# Fitting a Minibinder to Quinone Oxidoreductase 2

One leucine in our target, quinone oxidoreductase 2 from Actinomycetota, meets the binder in two ways: its backbone pairs with a strand, and its side chain rests against a helix.

Target: MRHGDYDAPDTLRTAFENADRLLLISSPELDPARRIRQHRSAIEAARDAGVDAVVYTSFLDADIRAEGVTEAHHATERALRASGLPHTLVRHPFYSEAFLNPGLHAAVLSGALDDATGGRGINTASRSDLAEAAARVLTEDAHLGRAYDFTGTLWTYPQLAQVLTRRCGRTVVHRVRDRPAPGAQGWLEEQVRRGALERQTNDLPRILGRLPTTLDEAVTKILARPAPGSDAAE

Starting 75-residue minibinder: MTREEAKEEMKKLYREAMKGQVVAESEEEEIKLYLKATLAFVLPGKRKLVERMEELGKEYGIDIEEVMNEVNGFN

That leucine is target Leu23. Each step mutates the current lead, meaning the best binder so far. Structures and outcomes alike come from computational prediction, and none is measured.

## Step 1

Problem: Binder strand residue Val22 touches target Arg2, Ala15, Phe16, Ala19 and Leu22; loop residue Leu43 touches target Arg21 and Thr139. After Val22Trp/Leu43Ser, is binding more or less avid?

Solution: Apparently neither; predicted binding looks unchanged, and we keep the start. Tryptophan reaches target His3 and Gly4, but serine loses contact and some strand pairing disappears. Gains and losses may cancel.

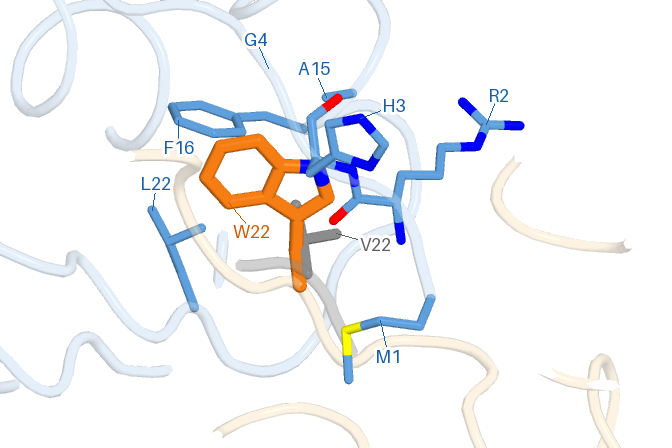
Val22Trp, old side chain gray and new orange, with target residues including His3, Gly4 and Phe16 in blue. In every panel, a dashed line is a polar contact in that particular model; some don't hold up in repeat predictions, and the text doesn't count them.

## Step 2

Problem: On the binder's second helix, Leu33 touches target Arg127 and Ala131, and Ala37 touches that same alanine. Does Leu33Glu/Ala37Tyr leave binding better or worse?

Solution: Far worse, by prediction. No reliable pose emerges, so we can only suspect that charge, bulk or both spoil the close helix packing.

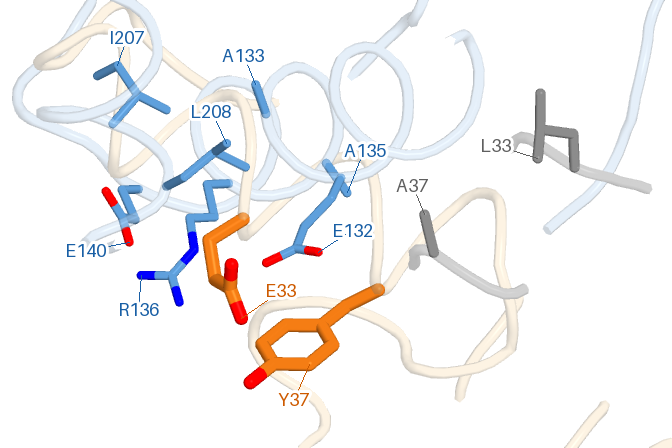
Leu33Glu/Ala37Tyr overlaid on the lead's pose, near target Glu132, Ala135 and Arg136.

## Step 3

Problem: Just beyond the binder's strand, Glu25 touches target Ile25 and forms a backbone hydrogen bond with target Gly4. Does Glu25Gly disrupt association?

Solution: No, predicted association is greatly promoted, giving a new lead. Glycine adds a backbone bond to target Tyr6. Its flexibility may let the loop settle closer.

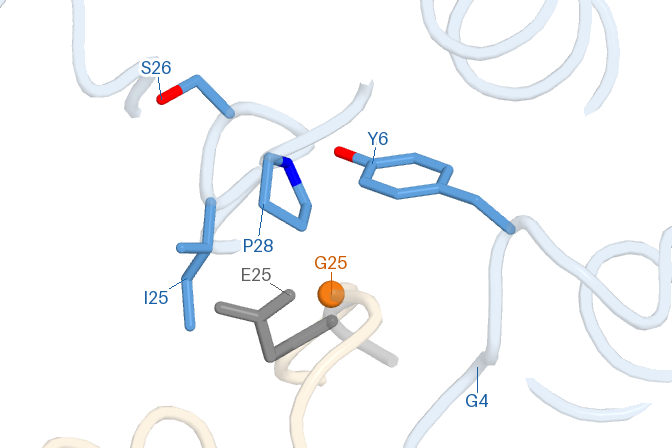
Glu25Gly beside target Gly4, Tyr6 and Ile25.

## Step 4

Problem: Binder strand residue Ala24 touches target Phe16 and pairs with target Leu23 and Ile25; binder Leu43 meets target Arg21 and Thr139. After Ala24Phe/Leu43Pro, is binding more or less avid?

Solution: More avid, the model suggests, and both mutations carry forward. Phenylalanine keeps the pairing and adds target Gly4, Tyr6, Leu12 and Ala15; proline retains only Thr139. Filling a hydrophobic pocket plausibly helps, though neither mutation is tested alone.

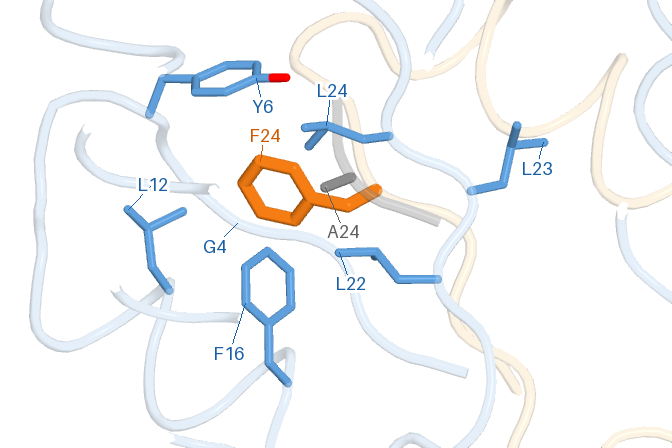
Ala24Phe among target Tyr6, Leu12 and Phe16.

## Step 5

Problem: Binder Leu33 lies against target Arg127 and Ala131. Tell me, does Leu33Met bind better or worse than the current lead?

Solution: Neither; computed binding looks about equal, so leucine stays. Methionine touches the same residues, presumably because it is similarly sized and nonpolar.

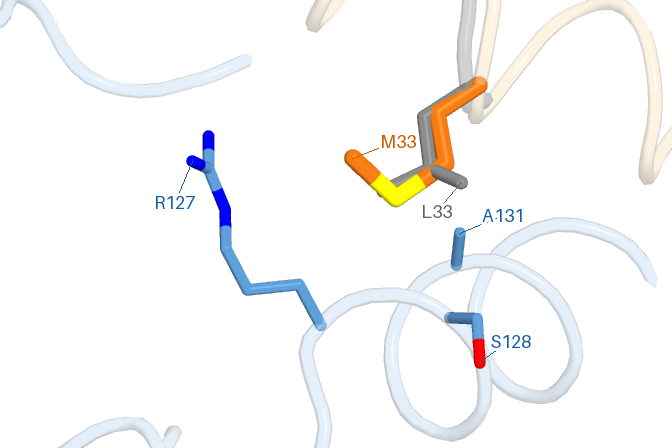
Leu33Met beside target Arg127, Ser128 and Ala131.

## Step 6

Problem: Binder strand residue Val23 touches target Leu23, and Phe74, in the binder's tail, touches target His3. Does Val23Met/Phe74Leu disrupt association?

Solution: Yes, modelled association weakens. Methionine keeps the Leu23 contact, while the new leucine only grazes His3. Losing either the strand-favoring valine or the aromatic ring could explain it.

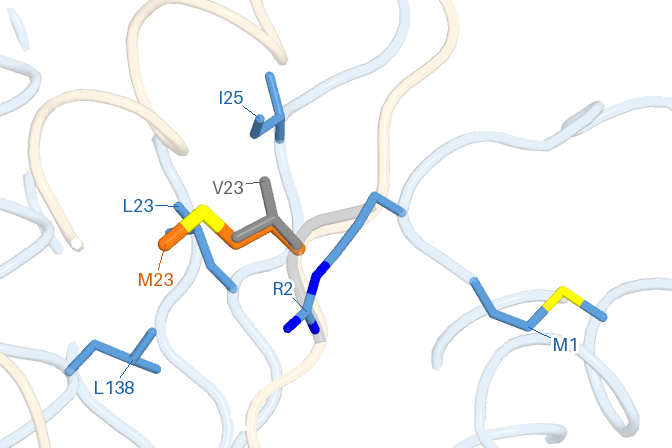
Val23Met near target Met1, Leu23 and Ile25.

## Step 7

Problem: Binder Val23 rests on target Leu23, and binder Leu33 on target Arg127 and Ala131. After Val23Ser/Leu33Phe, is binding more or less avid?

Solution: Much less avid, in the prediction. Both positions keep their partners, so the contacts offer little explanation. Serine may be too small and polar, or phenylalanine too bulky.

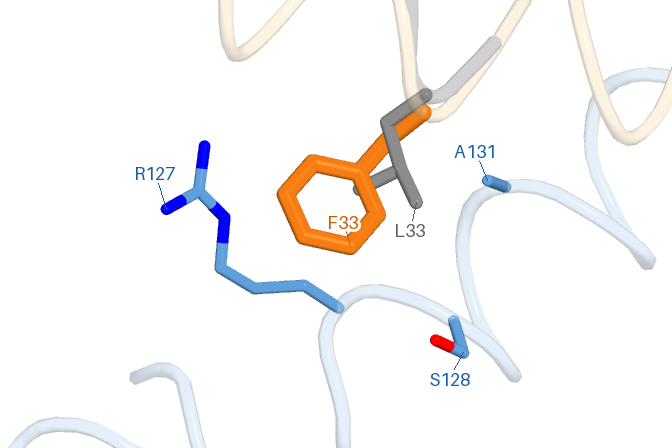
Leu33Phe beside target Arg127, Ser128 and Ala131.

## Step 8

Problem: Entering the binder's strand, Gly20 makes backbone bonds with target Asp20 and Arg21, while Gln21 brushes target Arg21, Leu138 and Thr139. Does Gly20Asn/Gln21Thr leave binding better or worse?

Solution: Neither; expected binding is similar, and the lead stands. Asparagine adds a hydrogen bond to target Asn18's backbone and threonine meets target Leu138, but packing lost elsewhere may offset this.

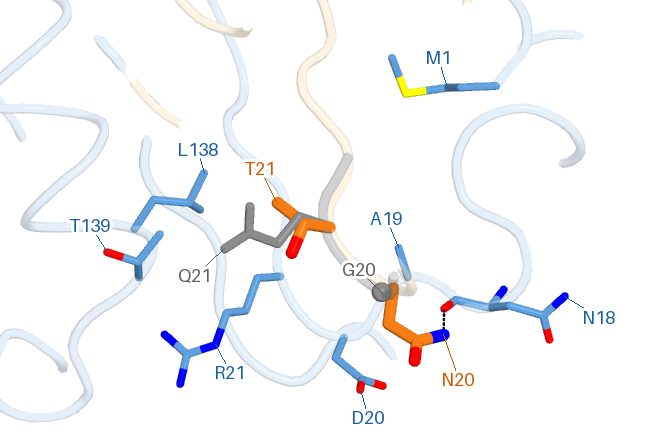
Gly20Asn/Gln21Thr near target Asn18, Asp20 and Leu138.

## Step 9

Problem: Binder helix residue Tyr34 nestles among target Leu23, Ile25, Thr57, Ala131 and Ala134; binder Phe74 meets target His3. Does Tyr34Asp/Phe74Ser disrupt association?

Solution: Yes, predicted association is severely disrupted. The binder shifts, aspartate trades that packing for a hydrogen bond to target Ser128, and serine makes no lasting contact. A short, charged side chain probably suits this nonpolar patch poorly, though both mutations may contribute.

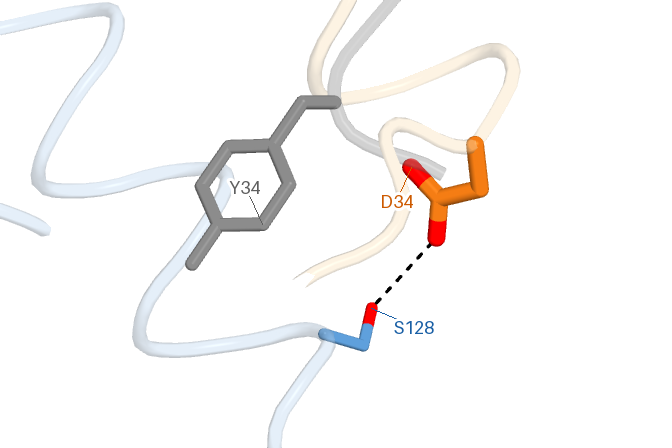
Tyr34Asp with target Ser128, the earlier binder overlaid on the new pose.

## Step 10

Problem: Tyr14, on the binder's first helix, now has no consistent target contact; binder Phe74 touches target His3. After Tyr14Trp/Phe74Gln, is binding more or less avid?

Solution: Far less avid, as modelled. Neither new residue holds a contact, and binder Ser26 leaves target Pro28. Lost His3 packing may matter, but the contacts hardly explain so large a drop.

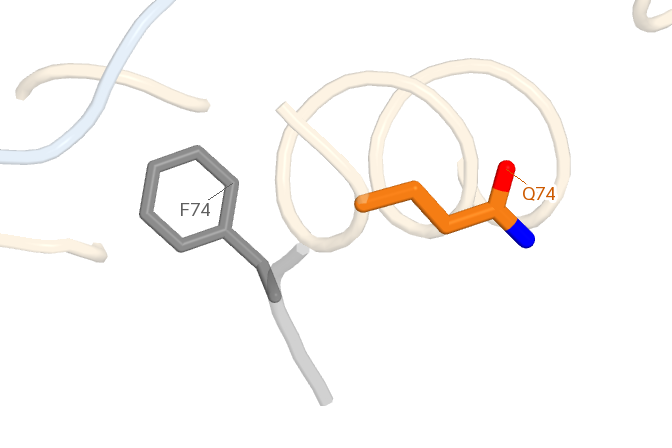
Phe74Gln, the earlier binder overlaid on the new pose, with no target residue near enough to draw.

## Step 11

Problem: Binder Gln21 skims target Arg21, Leu138 and Thr139; Arg47, on the binder's third helix, has no regular target partner. Tell me, does Gln21Ile/Arg47Lys bind better or worse?

Solution: Neither; predicted binding is about level, so neither mutation is kept. Isoleucine skims the same residues and lysine stays unengaged, suggesting both side chains are peripheral.

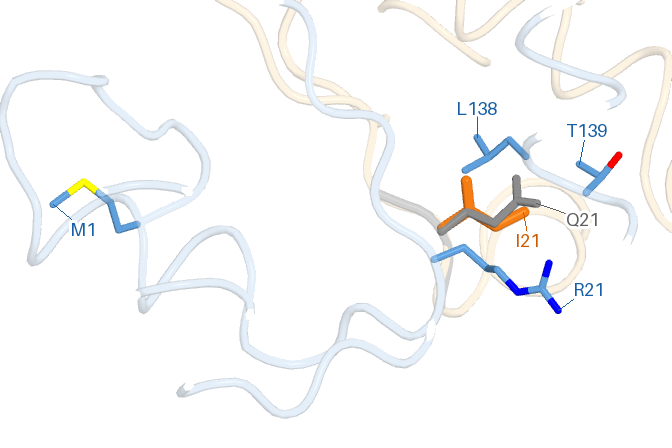
Gln21Ile near target Arg21, Leu138 and Thr139.

## Step 12

Problem: Binder Val23 and Tyr34 share target Leu23, and the tyrosine also spans target Ile25, Thr57, Ala131 and Ala134. Does Val23Gln/Tyr34Ile disrupt association?

Solution: Yes, computed association falls sharply. Isoleucine gains target Ala135 but loses Ile25 and Thr57; glutamine adds target Met1 and Leu138. Shorter reach, a polar group among nonpolar neighbors, or both may be responsible.

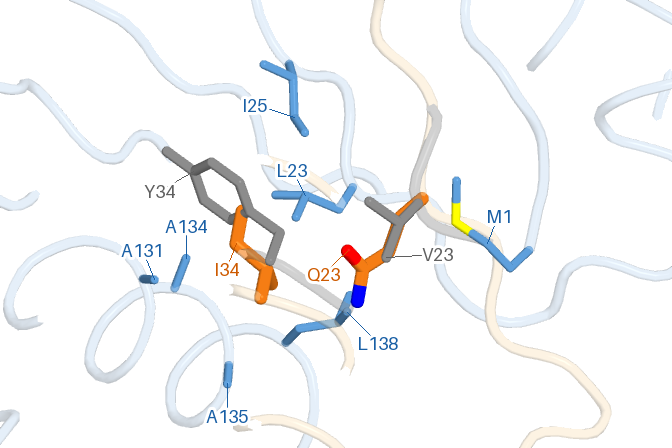
Val23Gln/Tyr34Ile among target Leu23, Ile25, Ala131 and Leu138.

## Step 13

Problem: Binder Phe24 fills the pocket around target Tyr6, Leu12 and Phe16; binder helix residue Phe41 covers target Glu132, Ala135 and Arg136. After Phe24Glu/Phe41Asp, is binding more or less avid?

Solution: Less avid, the prediction says. Glutamate stays in the pocket, hydrogen-bonding to target Gly4. Aspartate forms a salt bridge with target Arg136 but approaches target Glu140. Charge burial and repulsion may outweigh the new bonds.

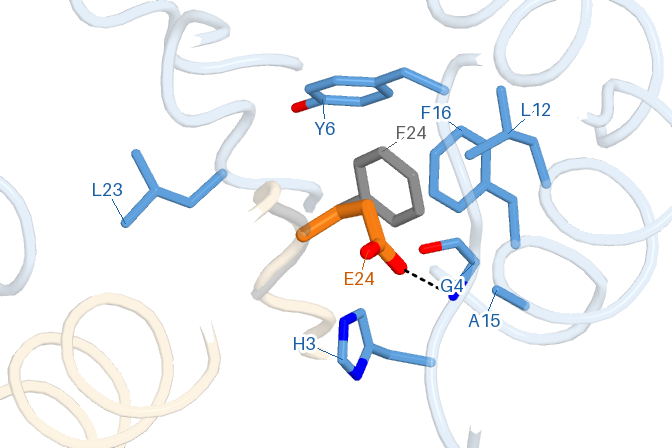
Phe24Glu among target Gly4, Tyr6, Leu12 and Phe16.

## Step 14

Problem: Binder helix residue Glu30 touches target Ile25 and salt-bridges to target Arg127; binder Phe41 covers target Glu132, Ala135 and Arg136. Does Glu30Lys/Phe41Tyr leave binding better or worse?

Solution: Neither; modelled binding looks about equal, and the current lead remains. Lysine gives up the bridge and hydrogen-bonds to target Tyr95, while tyrosine bonds to target Glu132 and, through its backbone, Thr139. These exchanges may balance.

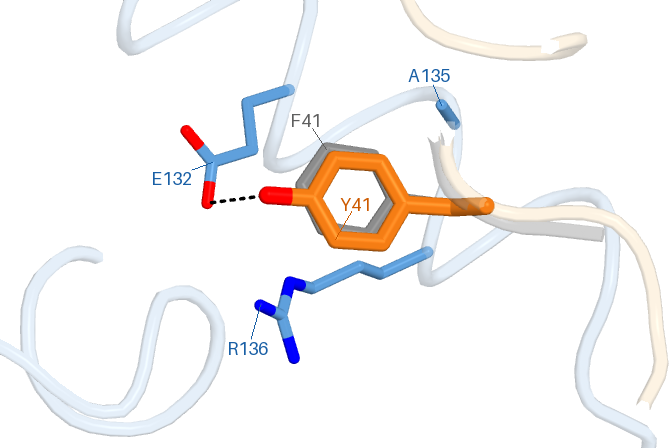
Phe41Tyr beside target Glu132, Ala135 and Arg136.

## Step 15

Problem: Binder Gln21 grazes target Arg21, Leu138 and Thr139, and binder Phe41 lies on target Glu132, Ala135 and Arg136. Does Gln21Ile/Phe41His disrupt association?

Solution: No, predicted association is promoted, and both mutations are kept. Isoleucine remains marginal; histidine preserves the packing and adds a backbone bond to target Thr139. Step 11 points toward histidine, whose small polar ring may suit these charged neighbors. Yet aspartate and tyrosine make that backbone bond too, so it cannot alone explain the gain.

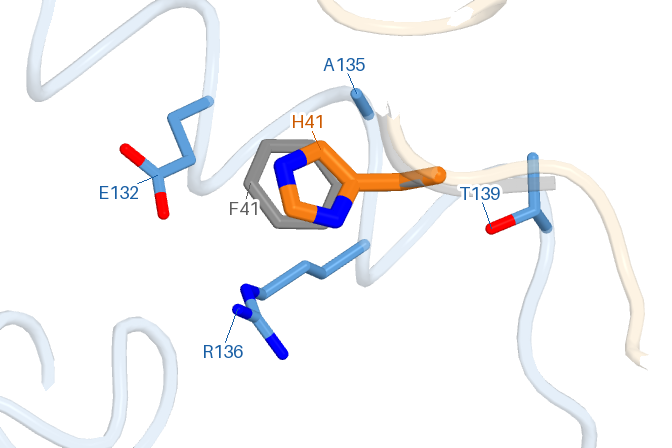
Phe41His beside target Glu132, Ala135, Arg136 and Thr139.

## What the target wants

The best design carries Gln21Ile/Ala24Phe/Glu25Gly/Phe41His/Leu43Pro and is predicted to bind far better than the start.

Final sequence: MTREEAKEEMKKLYREAMKGIVVFGSEEEEIKLYLKATLAHVPPGKRKLVERMEELGKEYGIDIEEVMNEVNGFN

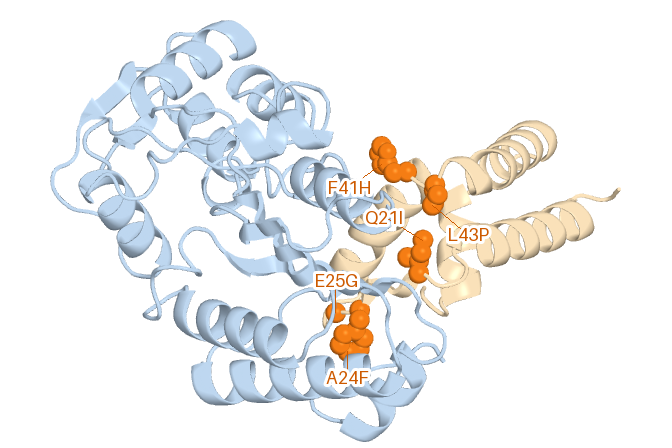
The final complex, target pale blue and binder pale orange, with side chains that differ from the start as orange spheres.

The predictions favor a binder strand, positions 22 to 24, paired with target Arg21, Leu23 and Ile25. They favor valine at binder position 23, phenylalanine at 24 for the hydrophobic pocket, and glycine at 25, the only gain traced to a lone mutation.

Along the binder's second helix, they favor leucine or methionine at 33, tyrosine at 34 spanning the target's strand and helix, small alanine at 37, and a ring, apparently best histidine, at 41. Binder Phe74 seems worth keeping, whereas Glu30's salt bridge looks replaceable.

The warnings come from paired mutations, so blame remains uncertain. Still, the predictions disfavor acidic side chains at binder positions 24, 33 and 34, polar ones at 23, bulk at 37, and removing the rings at 34 and 74.